Designing a minibinder against chorismate mutase

The target is chorismate mutase from Carboxydothermus: MLKGIRGAITIERDQPEEVAKATRELLETIFKENNLTVNNVVAVLFTQTKDIVSAYPAKTARELGLKGIPLMSAQEPDVIGGMPRVIRVLLFVDLGADENVKHVYLKGAAKLREDLA

The starting binder has 79 residues: GGFEFFDEDEGDAEFYLEKIKEFMNYLMEDEEKEKEFHQFSAENGFPMKDFADDGELTEEFLREILKFMAKFHKEIKNR

Modelled complex:
């Protein structure tokens, strides 16, 4: 069954190494929390706020071993008052109908989960 | 390889997802296309905020993503 898993993480500075590290932490946590293997993942979409221009999260995902999976990075809308330096992700996953998904919000992005509550 | 896109509202979630995957693979073929898509998304805003919380991906949600991709593809083709 097709399901979506959302996640987000903030970075402190717009540096290629910080983008890569944050993307790795976000993906690894999503995989762990949802008991995923690569076989469950159909596609991965990333967005980044406009203040992240040093690297694309999708490049990190390719380097982590998701090369056979469709990957993309895009820029999220520039909304006044939006949280700065945010990387967001949507995983399209194939899971059992009874399996619940766990969305993952790390570092400063944890406030985004509270706003959704 | 290329990407052939159509502008129809017929299909189910699985069909829309397959078209999204085709577009993503089309972008991955060429670094220039990836840069152009990222710039297009900067100007128009990728519609990520409308995702369902319960993990269910609706046909409407997938169609909105696909419409965004179709808009980009039409603009690139007209250059």
């Amino acid at each position: 069954m097709l399901k979506g898993i959302r996640g987000a993480i903030t970075i402190e500075r717009d540096q290629p190494e910080e983008v890569a590290k944050a993307t790795r932490e976000l993906l690894e946590t999503i995989f762990k929390e949802n008991n995923l293997t690569v076989n469950n993942v159909v596609a991965v979409l990333f967005t980044q706020t406009k203040d992240i221009v040093s690297a694309y999260p999708a490049k990190t995902a390719r380097e982590l071993g998701l090369k056979g999976i469709p990957l993309m990075s895009a820029q999220e809308p520039d909304v006044i008052g939006g949280m700065p330096r945010v990387i967001r992700v949507l995983l399209f996953v194939d899971l059992g109908a009874d399996e619940n998904v766990k969305h993952v919000y790390l570092k400063g992005a944890a406030k985004l989960r509270e706003d959704l509550a | 390889g290329g990407f052939e896109f159509f502008d129809e509202d017929e299909g189910d979630a699985e069909f829309y997802l397959e078209k999204i995957k085709e577009f993503m693979n089309y972008l991955m073929e060429d670094e220039e296309k990836e840069k152009e898509f990222h710039q297009f998304s900067a100007e128009n805003g990728f519609p990520m905020k409308d995702f369902a919380d319960d993990g269910e991906l609706t046909e409407e949600f997938l169609r909105e993503i696909l419409k965004f991709m179709a808009k980009f593809h039409k603009e690139i083709k007209n250059r």

The site is mostly strand and loop. The binder's first helix lies against target V42, A43, L45 and P70 to M72, and its second runs past Y56 and S73 to Q75. A long binder loop then crosses target T47, L90 and R6 to reach L2 through G4, with a third helix close by. All structures and outcomes here are computational predictions, and none comes from an assay. Each design is built on the current lead, initially the starting binder, and compared with it.

1. The M24F and M48L changes together are predicted to hurt. In the first helix, F24 covers much of the patch that methionine did but loses target L71. In the loop, the shorter L48 keeps target L45, T47 and L90 while giving up R88 and V89. Either could be responsible, and neither is kept.

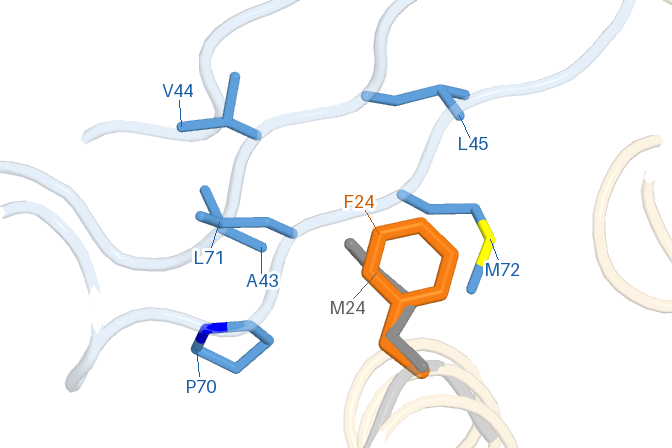
Binder M24F beside target A43, L45, P70, L71 and M72, with the old side chain in gray, the new one in orange and target residues in blue. Dashes in these pictures mark polar contacts in a single prediction; some don't hold up in repeat predictions, and the text doesn't count them.

2. The variant with E34Q and K49R is expected to bind about as tightly as the current lead. Neutral Q34, in the second helix, loses the salt bridge to target R62, while loop residue 49 trades a glancing contact with target V79 for one with R6. The bridge appears dispensable here, unless R49 compensates. The lead is unchanged.

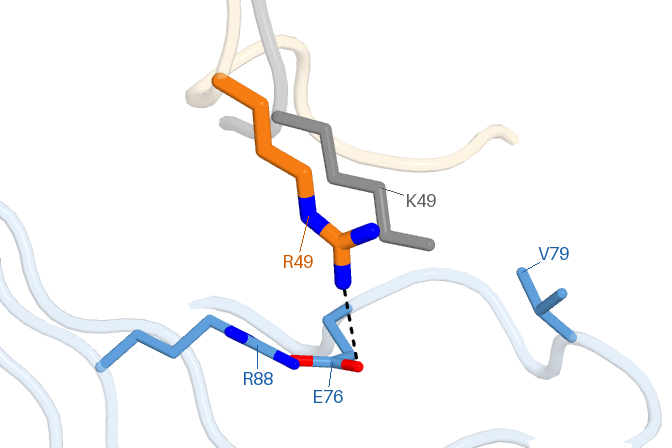
Binder K49R with target E76, V79 and R88.

3. After M28E, the modelled binder holds the target about as tightly as the current lead. This first-helix methionine rests on target P70 and L71; glutamate instead forms a salt bridge with R62 and a hydrogen bond to the L71 backbone. The polar gains plausibly offset the lost packing, and the substitution is not adopted.

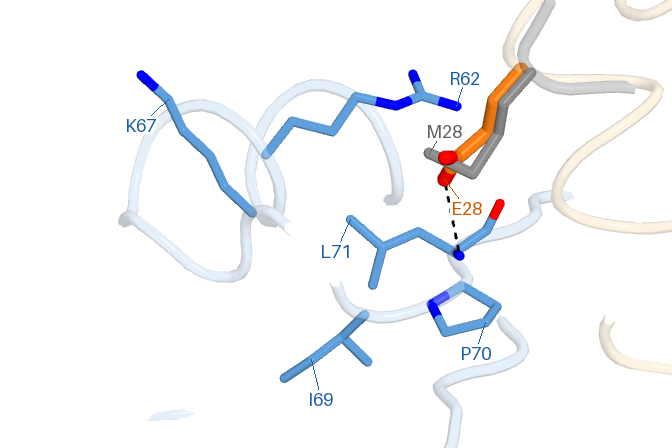
Binder M28E near target R62, P70 and L71.

4. The H38F change is predicted to help. From the second helix, histidine lies against target Q48, Y56 and S73 to Q75, donating or accepting a hydrogen bond at Q48. Phenylalanine keeps those neighbours without the bond. The pocket probably rewards a larger, nonpolar ring that costs less to remove from water. This design becomes the current lead.

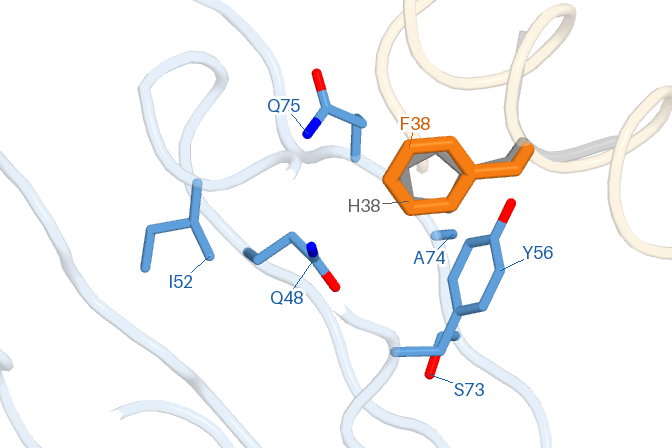
Binder H38F among target Q48, Y56, S73, A74 and Q75.

5. With K35Y and G45T, the variant is expected to bind less tightly than the current lead. Second-helix position 35 only grazes target Y56, before and after. In the loop, T45 gains packing on target P77, but binder F46 loses its backbone hydrogen bond to Q75 and binder M48 leaves L90. Glycine may allow a loop shape that branched threonine resists, although the pair cannot be separated. Both are dropped.

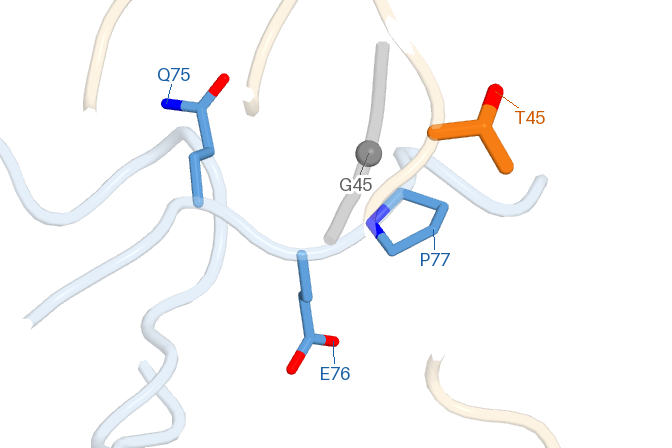
Binder G45T beside target Q75, E76 and P77.

6. After F38S and L62I, the predicted hold on the target is far looser than the current lead's. Serine is too small to fill the ring's pocket, and binder S41 and F46 both lose their hydrogen bonds to the target Q75 backbone. In the third helix, I62 also gives up leucine's contact with target F92. Two separate patches suffer, so the lead stands.

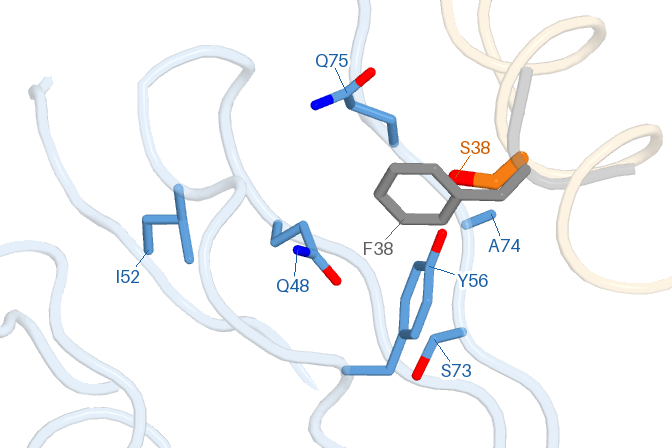
Binder F38S with target Q48, Y56, S73, A74 and Q75.

7. The L17D and F51L changes are computed to hurt badly. In the first helix, D17 loses target F92 and puts a charge against nonpolar L2. In the loop, F51 spans target G4, R6, L90 and H103, with a backbone hydrogen bond to R6; leucine retains only packing on R6. A buried charge and a missing ring are both plausible costs, and neither substitution survives.

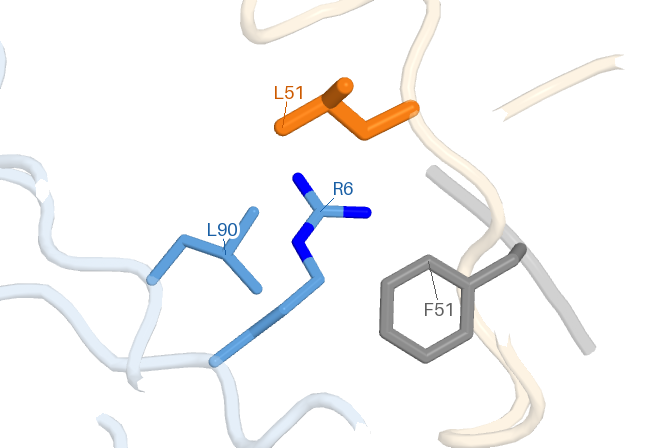
Binder F51L near target R6 and L90, with the old binder laid onto the new pose.

8. The variant carrying G45L and F46Y is expected to bind far less tightly than the current lead. The new loop leucine reaches target P77, but Y46 only skims the L45, T47 and M72 surface where phenylalanine sat, and the backbone bond to Q75 disappears. The added hydroxyl may fit poorly, or replacing glycine may distort the loop, as suspected in design 5. The design is set aside.

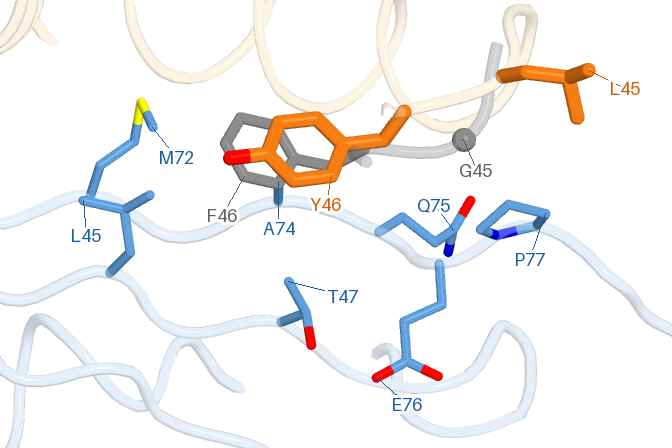
Binder G45L and F46Y with target L45, T47, M72, A74, Q75 and P77.

9. After E34Q and F38S, the binder is predicted to hold on more loosely than the current lead. The salt bridge to target R62 goes, and serine again leaves the pocket largely empty. Since E34Q was tolerated in design 2, the missing ring is the likelier cause. A new backbone bond from binder A42 to target Q75 replaces that of binder F46, perhaps softening the loss. The lead stays.

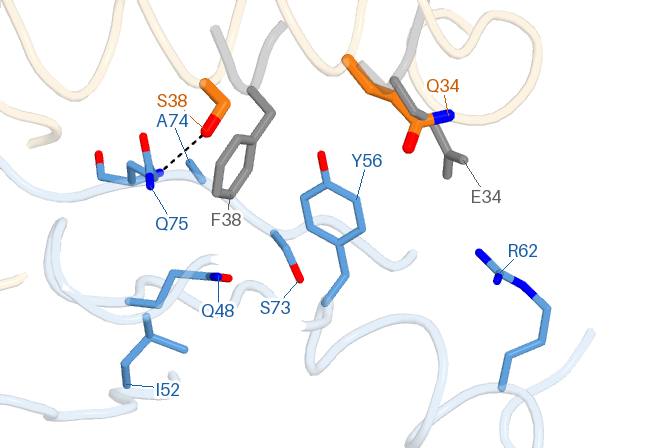
Binder F38S and E34Q with target Q48, Y56, R62, A74 and Q75.

10. The E34D and A42I changes, both in the second helix, seem to hurt predicted binding. Aspartate keeps the charge but is shorter and no longer pairs with target R62. I42 still touches target Q75 but loses alanine's backbone hydrogen bond to K50, and binder F38 slips off Q75. Crowding by the branched side chain is a reasonable guess. Neither is retained.

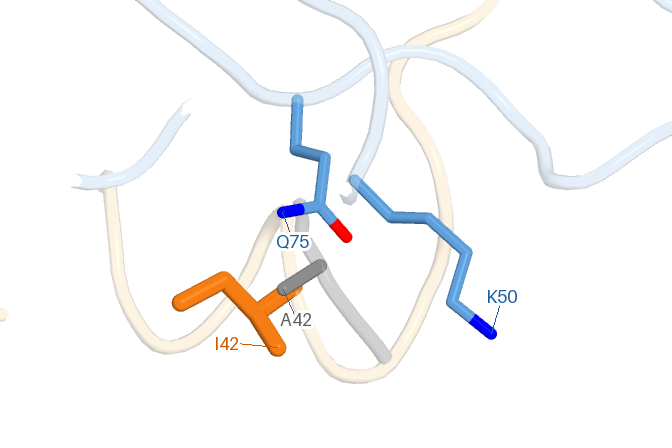
Binder A42I beside target K50 and Q75.

11. Taken alone, the S41A variant is expected to bind far less tightly than the current lead. Alanine still meets target A74 from the second helix, but lacks the hydroxyl that bonds to the Q75 backbone. Further away, binder F51 and D53 lose their polar links to target R6, and D53 its bond to H103. This suggests that one small hydroxyl helps position a much larger surface. Serine stays.

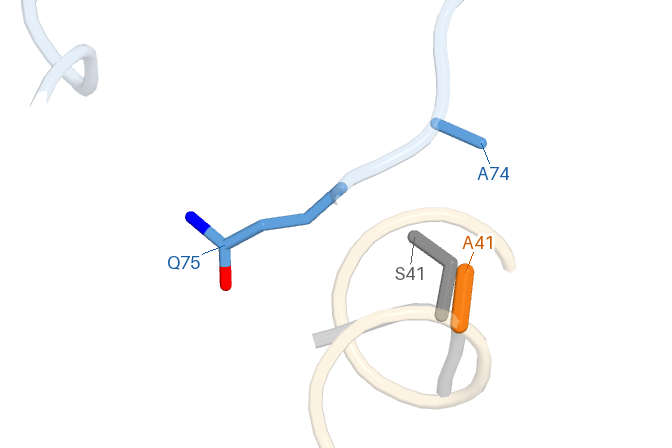
Binder S41A next to target A74 and Q75.

12. After M24F and M48L, now combined with F38, the modelled hold is looser than the current lead's. F24 keeps all of methionine's target neighbours, L48 adds target L45 to T47 and L90, and binder F51 loses G4. These small shifts do not readily explain the result, and the pair is again discarded.

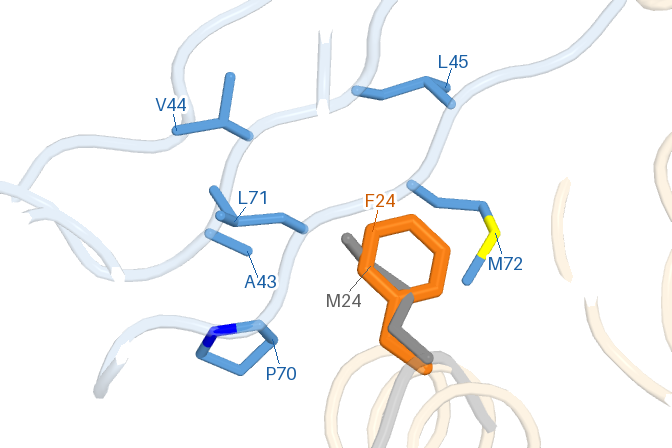
Binder M24F with target A43, L45, P70, L71 and M72.

13. The F23N and L57F changes are predicted to hurt greatly. First-helix F23 only brushes target M72, and asparagine makes no lasting contact. Loop residue F57 keeps target L2, K3, G4 and F92 and adds L90. The contacts alone do not account for the drop: the new ring may be too bulky, or F23 may support the binder's own fold. The lead is unchanged.

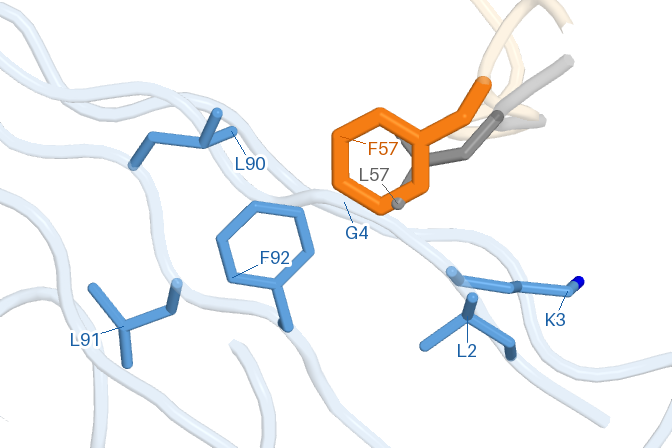
Binder L57F against target L2, K3, G4, L90 and F92.

14. Taken alone, the D50S variant may well match the current lead in predicted binding. This loop aspartate lies at the margin of target R6, and serine makes similarly faint contact with R6 and L116. The negative charge apparently contributes little there. The substitution is not carried forward.

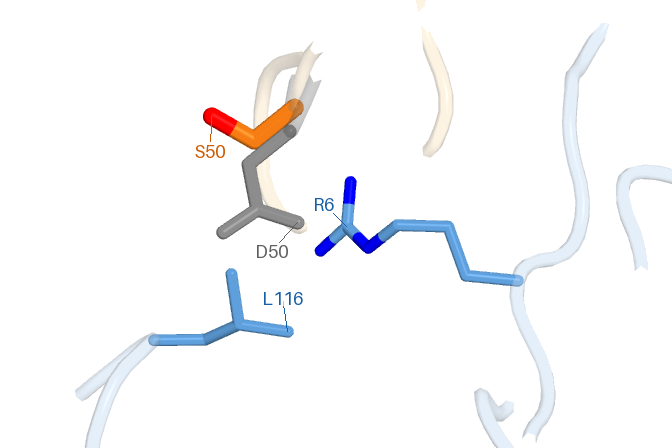
Binder D50S near target R6 and L116.

15. After L17M and M48L, the binder is predicted to hold the target more tightly than the current lead. In the first helix, M17 meets target L2 and F92 just as leucine did. Loop residue L48 keeps target T47 but loses L90, and binder F46 leaves T47. Flexible methionine may fit its nonpolar patch better, but the contacts show no clear gain and neither substitution can take the credit alone. Both enter the new lead.

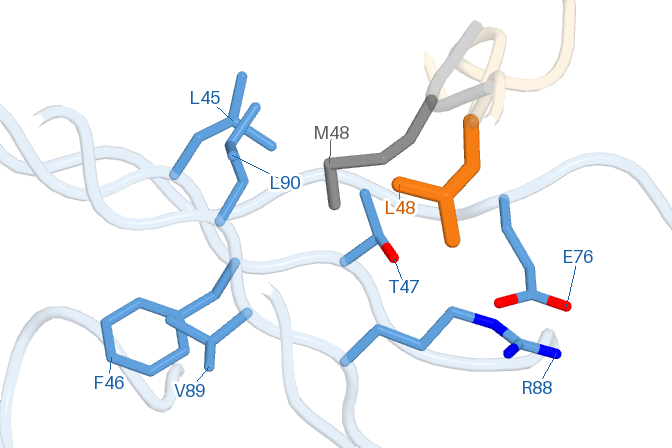
Binder M48L with target L45, T47, R88, V89 and L90.

16. The M24F and S41A changes are computed to hurt severely. The model finds no reliable placement for this binder, so its new contacts cannot be read. In the current lead, M24 lies on target A43 and P70 to M72, while S41 bonds to the Q75 backbone. Losing that hydroxyl was already costly in design 11, and F24 may add to the damage. Both are rejected.

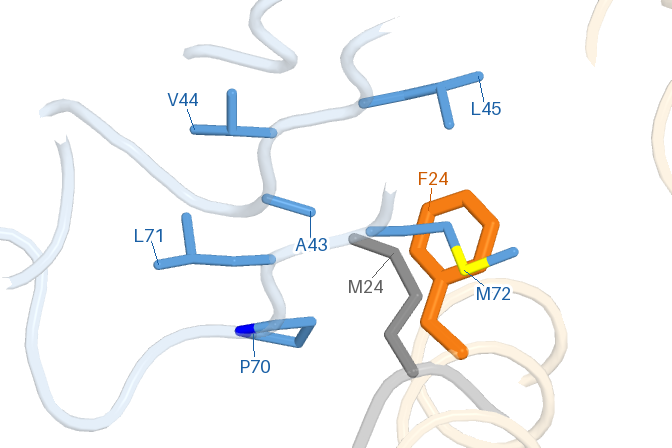
Binder M24F with target A43, L45, P70, L71 and M72.

17. The variant with M24F and F51M is expected to bind far less tightly than the current lead. F24 adds target L45 to its patch. M51 still reaches target R6 and L90, but loses G4, H103 and the backbone bond to R6. As with leucine in design 7, an aliphatic chain seems a poor substitute for the flat ring, though neither design isolates it. The lead stands.

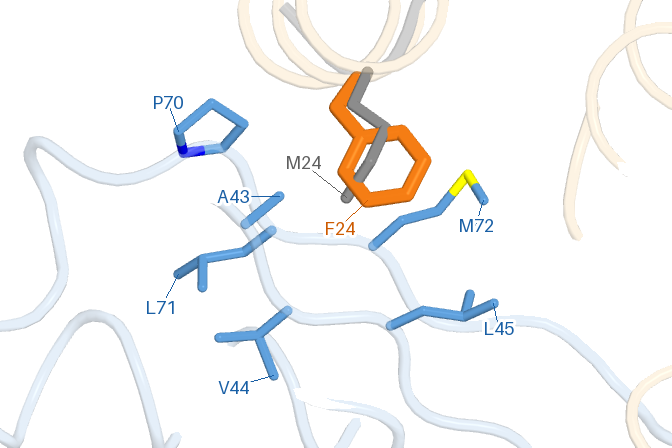
Binder M24F beside target A43, L45, P70, L71 and M72.

18. After M24F and A42G, the predicted hold is looser than the current lead's. F24 again gains target L45, while G42 trades packing on target Q75 for a backbone hydrogen bond to K50. Glycine can destabilize a helix, and a rigid ring may fit position 24 less well than methionine. Every F24 design so far has fared worse, always with a second substitution. Neither is kept.

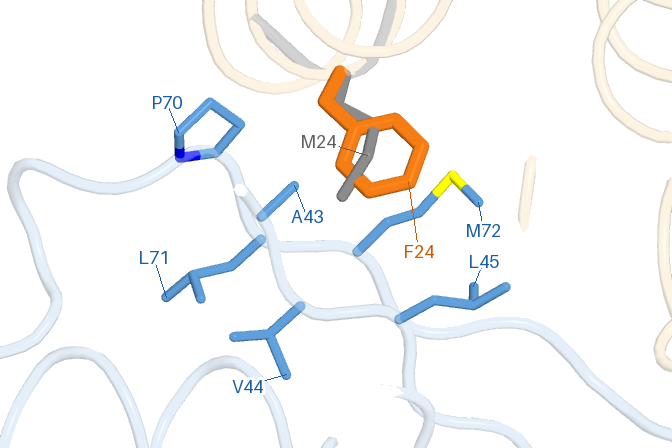
Binder M24F among target A43, L45, P70, L71 and M72.

19. The S41A and A42G changes are predicted to hurt. The serine bond to target Q75 disappears, and binder F46 loses M72, A74 and its own bond to Q75. However, binder G42 and F38 form backbone bonds with Q75, and G42 another with target K50. These may explain why the drop is milder than in the other S41A designs. The current lead is retained.

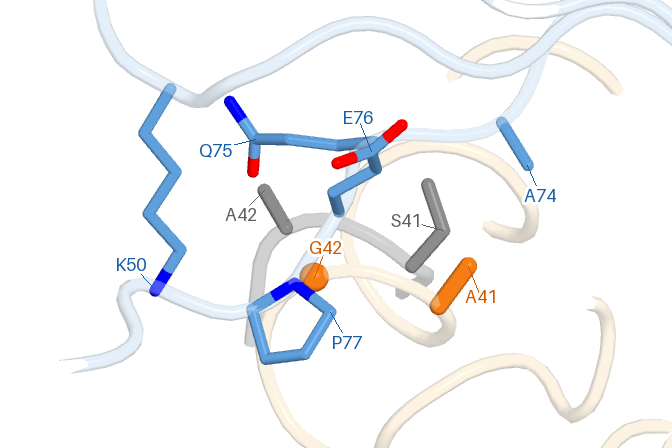
Binder S41A and A42G with target K50, A74, Q75 and P77.

The best overall is design 15, which carries L17M, H38F and M48L. It has a confidently modelled interface and is predicted to bind far better than the starting binder.

Its sequence is: GGFEFFDEDEGDAEFYMEKIKEFMNYLMEDEEKEKEFFQFSAENGFPLKDFADDGELTEEFLREILKFMAKFHKEIKNR

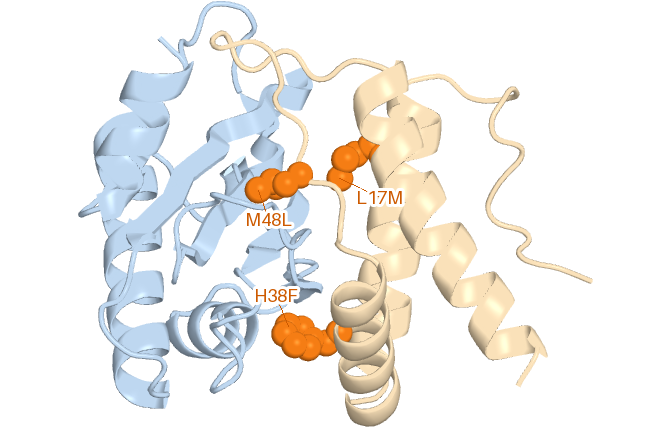
The final complex, with the target in pale blue, the binder in pale orange and side chains that differ from the start as orange spheres.

The predictions favor a binder that combines nonpolar packing with hydrogen bonds to the target's exposed backbone. The clearest preferences, each supported by a single substitution, are phenylalanine at binder position 38, in the pocket beside target Y56, and serine at 41, bonding to the Q75 backbone. Small side chains at 38 and loss of the hydroxyl at 41 are disfavored.

Evidence from paired substitutions is less certain. It favors keeping binder F46 on target L45, M72 and A74, and binder F51 across R6, L90 and H103, with A42 and G45 remaining small. Flexible or aliphatic side chains suit the other nonpolar patches: M17 and L57 at target L2 and F92, M24 along P70 to M72, and L48, in combination with M17, on T47. Binder D53 pairs with target R6 in the final model but was never varied.

The predictions argue against a charge at binder position 17, larger rings at 24 and 57, and bulk at 42 or 45. Charge changes at 28, 34 and 50 can be tolerated but bring no predicted gain, and an added contact does not by itself make a better design.